# A minibinder for a bacterial helix-turn-helix transcriptional regulator

Target sequence: MRRRAEGGVEHAPRTQRSPHFGRTPNYAHERLDTAFTALSDPTRRGILECLGRRDASITELADDFGMTLTGVKKHVRILEAAGLVTTRKVGRVRTCALGRRHLDVEAEWMDKHRQMLEARMDRLGAFLERSKGNES

Starting binder sequence: DPLEGLSPGEKQQEENKREFLDELMRFYLGIKKFNRILDAAALVAGGKVARRLAKIKASVAKEFTQFVEAFLQ

Co-folded model of the target and the binder:
């Protein structure tokens, strides 16, 4: 029992060994996931482009994108949760605008991703050179 | 069959080229999505951060273009 208690209990629960990994949000990782998720959809990027030109109501966005009001509201909720859009009431109309969010952390991770993409290009180039050498 | 009539060496060369072009296409599509995300983030960030994101996009585009040109030689 002593051998089993030390080896089995201490080593068995993998979820216990990394309690803040997977399920517990790290602020930087959660922030990145939220921002990238919001930005990964082409309709949401289109909405941000539209709001970059001028503020717009939910109804105007629905008309611009050929969407239902419910569909636009879903996208706006995601963008607002990410801090990329703000909404406010102007009279009876809910107006959407760009959220002026600081994206410095996201920019740093995007630069790191660029470096990874460049490293992938180097490996692909090495593959190409080996293929040419095999030929002659 | 696009490989019919080719010698074994020519068949291997065509297959290597096809494999490379497939990998290149998948990589290009990843870059395209990444660039769209950079553009959208720049709209929100504005200012100095937007300029940094634009430089990241330009660097990726330049590296990819140079790589494709080297392949076409």
């Amino acid at each position: 029992m002593r051998r089993r208690a030390e080896g089995g209990v201490e080593h068995a629960p993998r979820t216990q060994r990394s309690p803040h990994f997977g399920r517990t949000p790290n602020y930087a990782h959660e922030r990145l996931d939220t921002a990238f998720t919001a930005l990964s959809d082409p309709t949401r990027r289109g909405i941000l482009e539209c709001l970059g030109r001028r503020d717009a109501s939910i109804t105007e966005l629905a008309d611009d994108f050929g969407m239902t009001l419910t569909g636009v509201k879903k996208h706006v909720r995601i963008l607002e949760a990410a801090g990329l859009v703000t909404t406010r009431k102007v009279g009876r109309v809910r107006t959407c605008a760009l959220g002026r969010r600081h994206l410095d952390v996201e920019a740093e991770w995007m630069d790191k991703h660029r470096q990874m993409l460049e490293a992938r290009m180097d490996r692909l180039g090495a593959f190409l050179e080996r293929s040419k050498g095999n030929e002659s | 069959d696009p490989l019919e009539g080719l010698s074994p060496g020519e068949k291997q060369q065509e297959e290597n080229k096809r494999e490379f072009l497939d990998e290149l296409m998948r990589f290009y599509l990843g870059i395209k999505k990444f660039n769209r995300i950079l553009d959208a983030a720049a709209l929100v960030a504005g200012g100095k951060v937007a300029r940094r994101l634009a430089k990241i996009k330009a660097s990726v585009a330049k590296e990819f273009t140079q790589f494709v040109e080297a392949f076409l030689q």

The site on this regulator is mostly helical. It takes in a long stretch from target Leu103 to Glu135, together with nearby residues such as Phe36, Arg45 and Leu84. The 73-residue binder has an N-terminal loop and two helices.

All structures and binding changes here are computed by a model, not measured. Each mutant is made from the parent sequence, meaning the best binder so far.

## The middle of the binder's helices

Could Ile37 to His with Arg52 to Phe cost the binder some of its grip on the target?

Prediction: Yes, the modelled grip loosens. The pair removes a hydrophobic side chain from the first helix and a positive charge from the second. Neither parent nor mutant can be placed reliably on the target, so contacts cannot explain the loss.

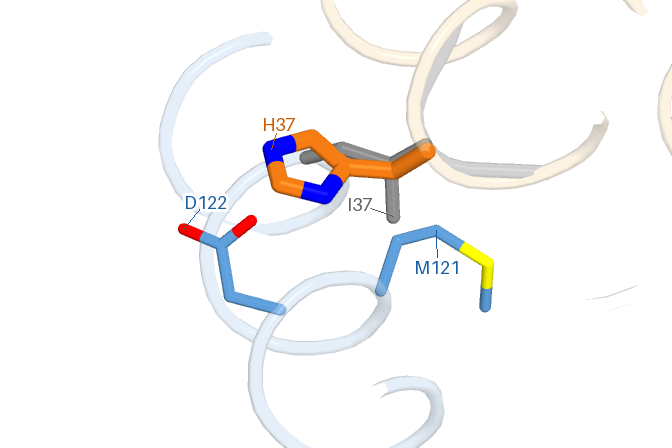
Ile37 to His near target Met121 and Asp122, with the old binder overlaid on the new pose (old side chain gray, new orange, target residues blue). The close-ups each come from a single predicted structure, whose polar contacts are dashed; the text follows the consensus of the predictions, so the two can differ.

In which direction does Phe27 to Tyr with Ile56 to Tyr shift affinity?

Prediction: Downward; computed affinity drops. Each helix gains a hydroxyl group, which can be costly to bury, but the binder's placement is too uncertain to establish a cause.

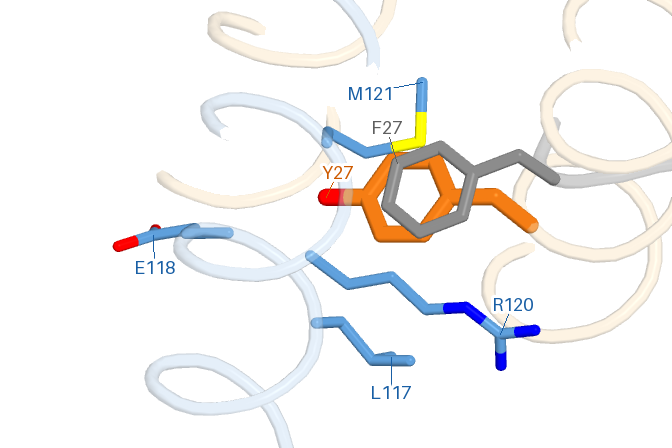
Phe27 to Tyr beside target Leu117, Glu118, Arg120 and Met121.

Does Arg36 to Gly weaken or strengthen the association?

Prediction: It greatly strengthens the modelled association. The binder now takes a defined position, with Gly36 of its first helix just grazing target Arg45. The old arginine may have repelled or crowded that positive side chain. This mutant becomes the parent sequence.

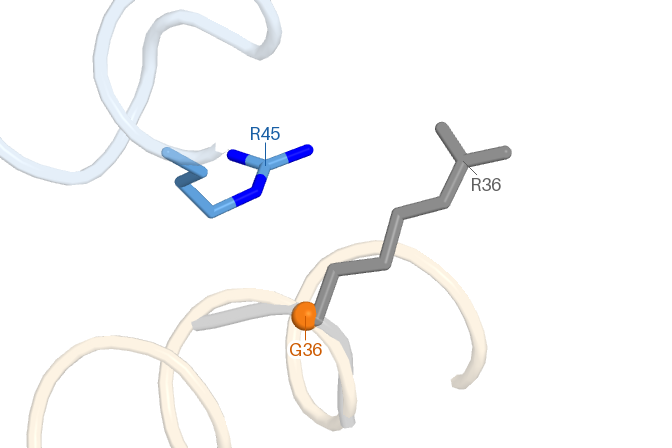
Arg36 to Gly beside target Arg45.

## The hydrophobic face

Would Leu53 to Tyr with Phe67 to Ser help or hurt the interaction?

Prediction: It is expected to hurt badly. In the parent's second helix, Leu53 rests against target Ala107 and Met110, while Phe67 covers target Leu124, Gly125 and Leu128. The mutant has no reliable placement. Crowding at the first spot or lost hydrophobic cover at the second could be responsible.

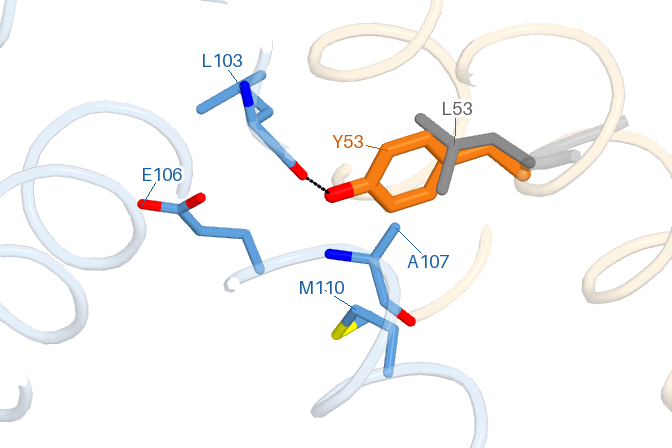
Leu53 to Tyr among target Leu103, Glu106, Ala107 and Met110.

What is Phe34 to Leu with Gly36 to Asp likely to do to binding?

Prediction: Likely diminish it sharply. Binder Phe34 lies against target Met110, His113, Arg114 and Leu117, a patch that leucine may fill less well. Aspartate might seem a good partner for target Arg45, yet the mutant loses its defined position, and either mutation could be the cause.

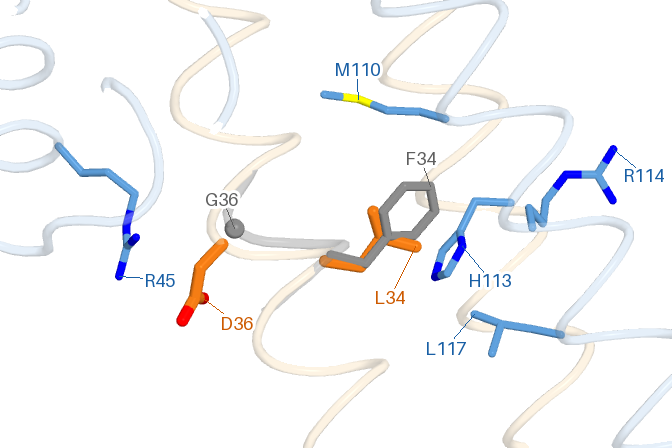
Phe34 to Leu and Gly36 to Asp with target Arg45, Met110, His113, Arg114 and Leu117.

Is Phe27 to Met with Val49 to Tyr likely to strengthen binding?

Prediction: No, computed binding is far weaker. Binder Phe27 meets target Leu117, Arg120, Met121 and Leu124, and binder Val49 sits against target Leu103. Tyrosine may be too bulky for the valine's place, but the mutant's uncertain placement leaves that open.

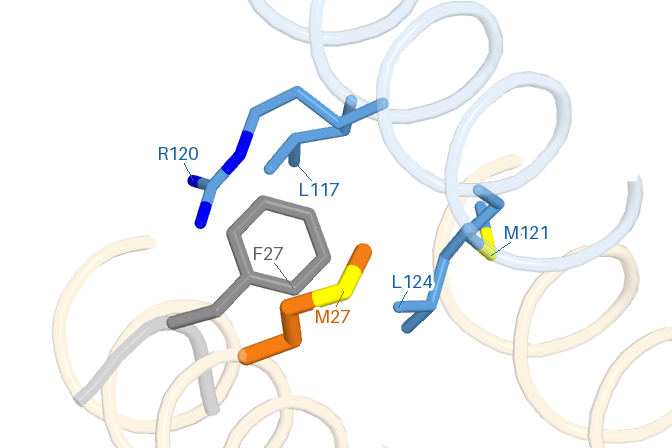
Phe27 to Met beside target Leu117, Arg120, Met121 and Leu124.

Could Phe34 to His with Phe64 to Leu cost the binder some grip?

Prediction: Yes, the modelled grip loosens greatly, and the binder no longer settles convincingly. Histidine offers a smaller, more polar ring to the patch around target Met110 and Leu117, while leucine replaces the ring touching target Met121. Both could reduce hydrophobic burial.

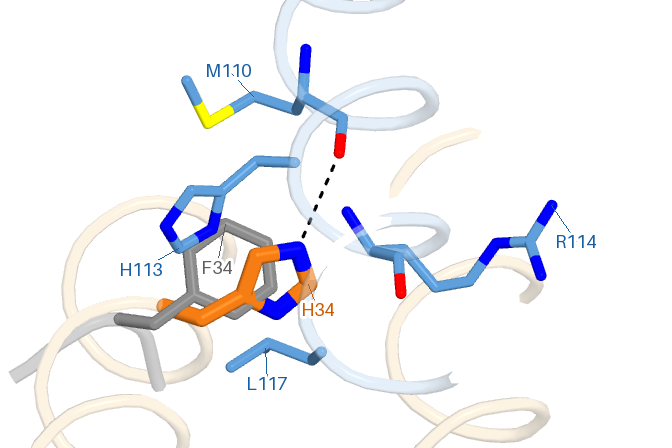
Phe34 to His among target Met110, His113, Arg114 and Leu117.

## The target's acidic side chains

Which way does Arg52 to Lys move affinity?

Prediction: Neither way; computed affinity is about unchanged. Binder Arg52 touches target Ala107 and forms a salt bridge with target Glu108. Lysine keeps only the alanine contact, suggesting that this bridge adds little. The parent sequence keeps arginine.

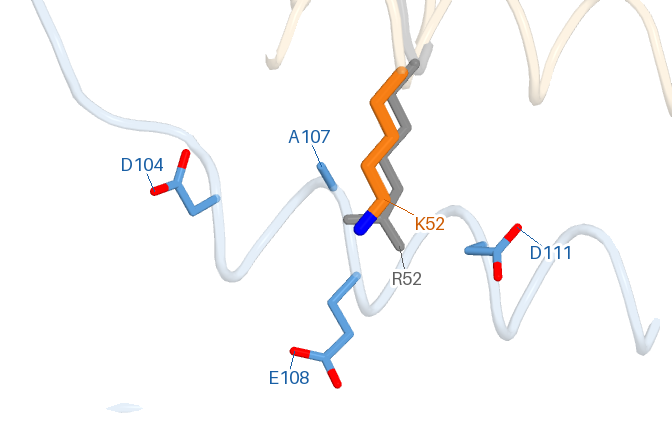
Arg52 to Lys near target Asp104, Ala107, Glu108 and Asp111.

Does Glu63 to Lys with Phe67 to Val weaken or strengthen the association?

Prediction: It strengthens the modelled association. Binder Glu63, in the second helix, holds a negative charge close to target Glu118 and Asp122. Lysine keeps the contacts with target Glu118 and Met121 and forms a salt bridge with Asp122. The smaller binder Val67 still meets target Leu124, trading Gly125 and Leu128 for Met121.

Turning repulsion into attraction is a plausible explanation, though neither mutation is tested alone. Both enter the parent sequence.

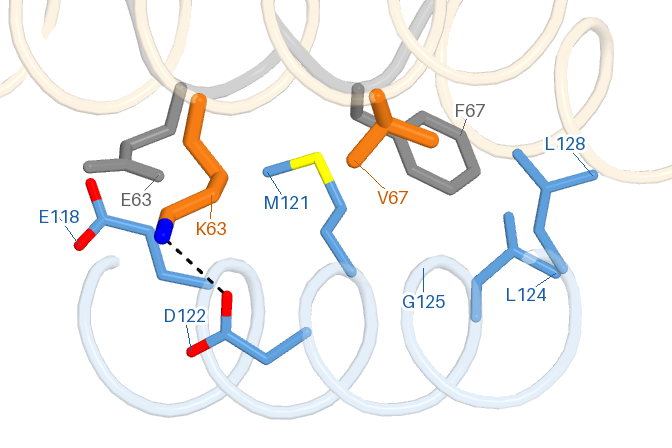
Glu63 to Lys and Phe67 to Val with target Glu118, Met121, Asp122, Leu124 and Leu128.

## The first helix and its neighbours

Would Ala40 to Met with Val44 to Gln help or hurt the interaction?

Prediction: It is expected to hurt severely. Binder Ala40 lies against target Arg45, and binder Val44 against target Leu84 and Leu103. The mutant cannot be positioned with confidence. Methionine may need too much room, and polar glutamine may suit the leucines poorly.

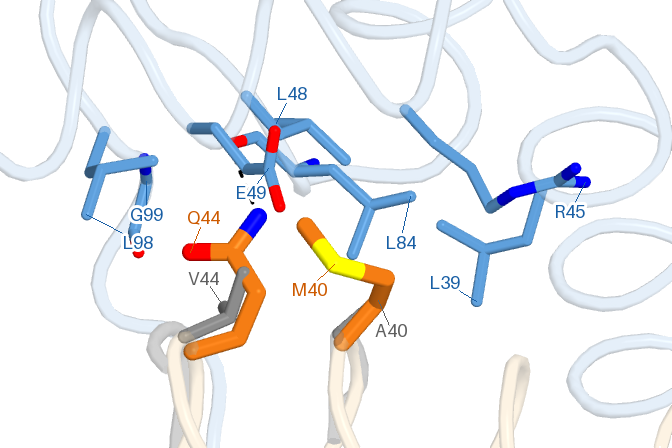
Val44 to Gln and Ala40 to Met near target Leu39, Arg45, Leu48, Leu84 and Leu98.

What is Phe20 to Leu with Phe64 to Trp likely to do to binding?

Prediction: Likely very little. Binder Leu20 keeps the contact with target Leu128 but loses Leu124, and binder Trp64 meets target Met121 as phenylalanine does. Binder Glu23 also leaves target Leu124, but binder Leu24 reaches it and binder Ala70 reaches target Leu128, perhaps compensating. Neither mutation is kept.

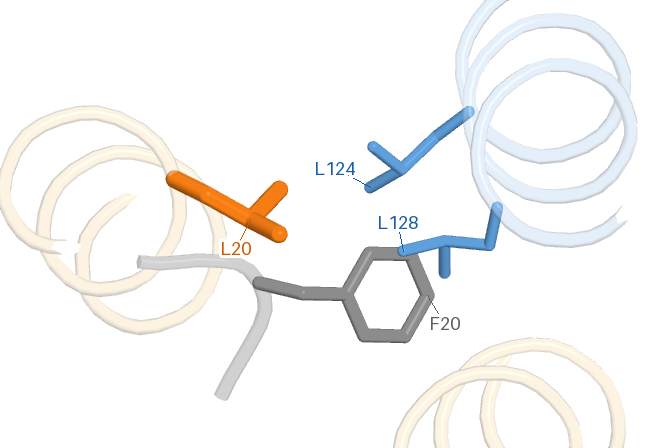
Phe20 to Leu beside target Leu124 and Leu128.

Is Gln13 to Pro with Phe27 to Ile likely to strengthen binding?

Prediction: Yes, computed binding improves. Binder position 13 only brushes target Glu135, before and after. Binder Ile27 keeps target Arg120 and Met121 but gives up Leu124, which binder Leu24 now meets. Binder Asn16 and Phe20 also gain contact with target Phe127.

The first helix may be seating better, through either mutation or both. The pair joins the parent sequence.

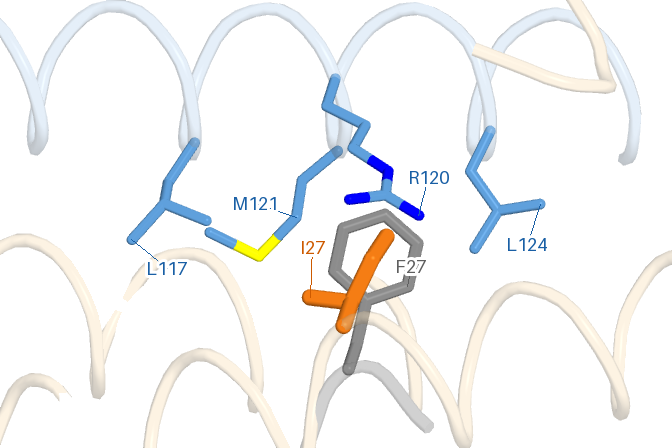
Phe27 to Ile beside target Leu117, Arg120, Met121 and Leu124.

Could Ile27 to His with Phe71 to Glu cost the binder some grip?

Prediction: Yes, the modelled grip loosens. Histidine only skims target Arg120 and Met121, where isoleucine sits snugly, and binder Glu23 loses its salt bridge to that arginine. Binder Glu71 still meets target Leu128, but offers it a charged side chain in place of a hydrophobic ring. New contacts from the binder's loop apparently do not compensate.

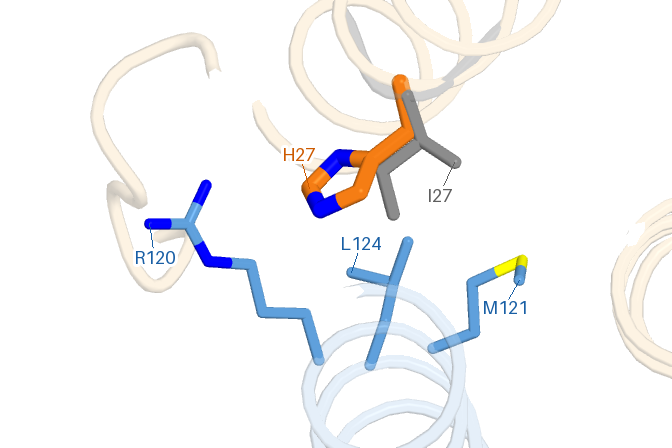
Ile27 to His beside target Arg120, Met121 and Leu124.

In which direction does Leu43 to Tyr with Phe64 to Trp shift affinity?

Prediction: Neither; expected affinity stays about level. Binder position 43 still touches target Glu49, and binder position 64 still touches target Met121. Both seem to have room for a larger side chain without evident benefit. The parent sequence stands.

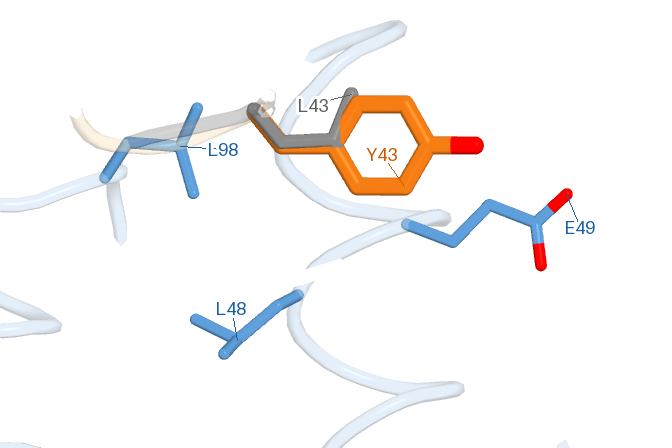
Leu43 to Tyr near target Leu48, Glu49 and Leu98.

Does Leu38 to Phe with Leu53 to Trp weaken or strengthen the association?

Prediction: It greatly weakens the modelled association. The two binder leucines meet target Met110 from different helices. Both replacement rings keep that contact and reach target His113, and binder Phe38 adds target Trp109.

However, binder Trp53 loses target Ala107, binder Phe34 loses target Met110 and Leu117, and binder Ile31 loses target Met121. The added bulk seems to win local contacts by prying neighbouring ones apart.

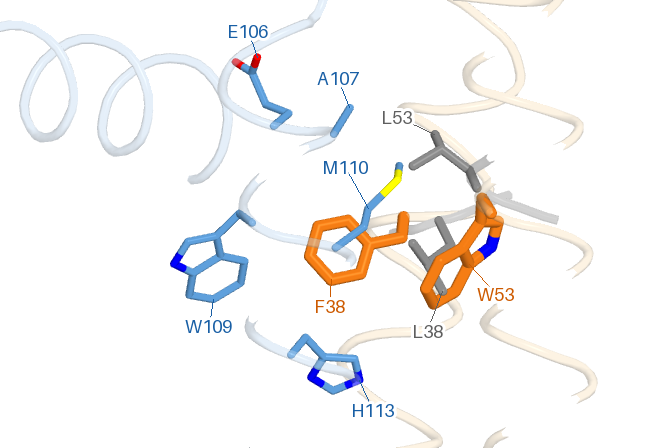
Leu38 to Phe and Leu53 to Trp with target Ala107, Trp109, Met110 and His113.

## The N-terminal loop and the rim

Would Pro2 to Val help or hurt the interaction?

Prediction: Neither, really. Pro2, in the binder's loop, makes only glancing contact with target Arg120, and valine finds no lasting partner. There seems to be little to lose here, and proline stays.

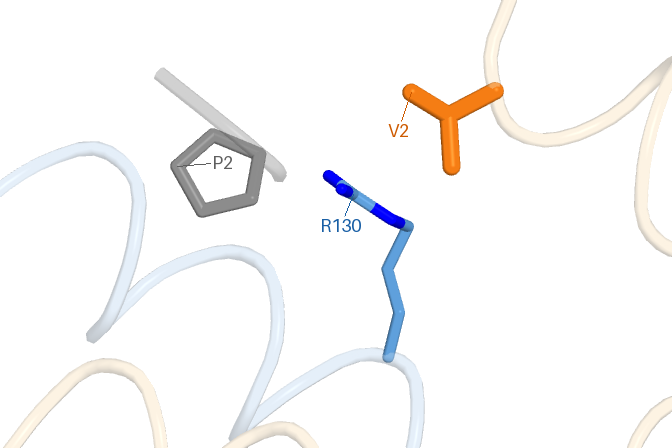
Pro2 to Val near target Arg130, with the old binder overlaid on the new pose.

What is Glu19 to Ile with Arg52 to Lys likely to do to binding?

Prediction: Likely nothing much. Binder Ile19 rests against target Phe127, which the glutamate hardly reaches. Binder Lys52 has lighter contact than arginine with target Ala107 and Glu108, and grazes Asp111. The effects may be small or may cancel, and neither mutation is kept.

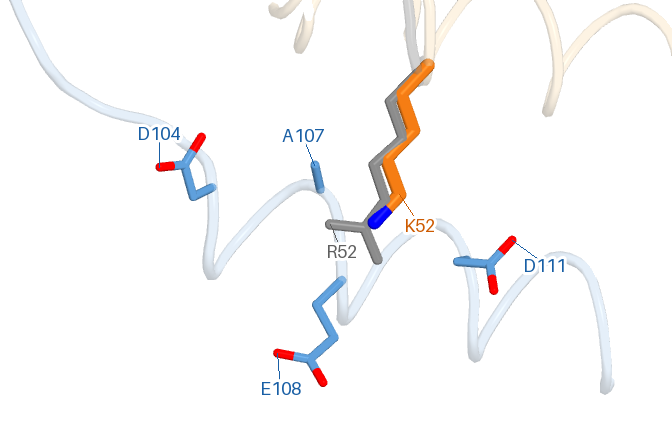
Arg52 to Lys beside target Asp104, Ala107, Glu108 and Asp111.

Is Leu3 to Ile likely to strengthen binding?

Prediction: No, it is expected to be neutral. Binder Leu3 touches target Leu124, whereas isoleucine makes no consistent contact, so this loop contact appears dispensable. The parent sequence is unchanged.

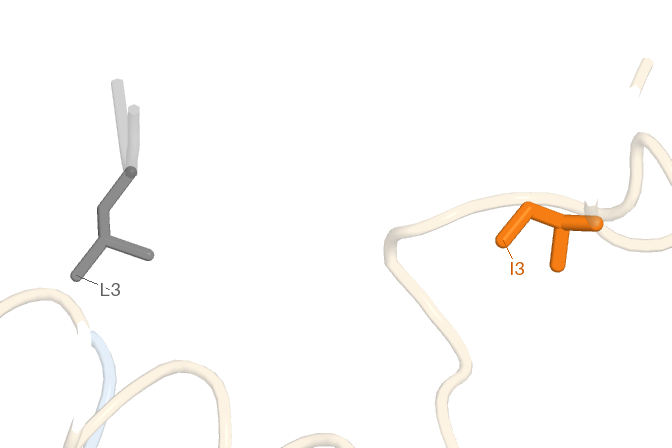
Leu3 to Ile, with the old binder overlaid on the new pose and no target residue near enough to draw.

## The whole interface

The best design of the series carries Gln13 to Pro, Phe27 to Ile, Arg36 to Gly, Glu63 to Lys and Phe67 to Val. Its predicted binding ranks far above that of the start, and its interface is modelled with confidence.

Final binder sequence: DPLEGLSPGEKQPEENKREFLDELMRIYLGIKKFNGILDAAALVAGGKVARRLAKIKASVAKKFTQVVEAFLQ

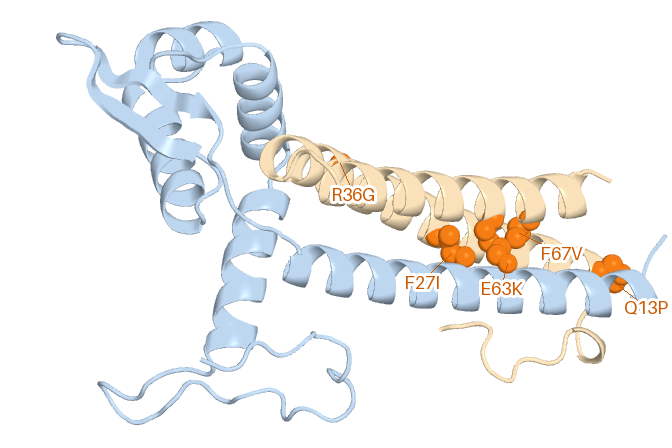
The final complex, with the target pale blue, the binder pale orange and side chains that differ from the start as orange spheres.

The predictions favor a closely fitted hydrophobic face. Binder Phe34, Leu38, Leu53 and Ile56 surround target Met110, and binder Val44 and Val49 meet target Leu103. Binder Phe20, Ile27, Phe64, Val67 and Phe71 cover the strip formed by target Met121, Leu124, Phe127 and Leu128.

They also favor glycine over arginine at binder position 36, beside target Arg45, the only gain traced to a single mutation. Lysine at binder position 63, facing target Glu118 and Asp122, is favored in combination with binder Val67. Binder positions 2 and 3 tolerate conservative swaps, 52 accepts lysine, and 64 appears to accept tryptophan.

What to avoid is inferred from paired mutations. In the binder, the predictions argue against extra bulk at 38, 40, 49 and 53, against polar side chains at 27, 44, 67 and 71, and against trading Phe34 for something smaller.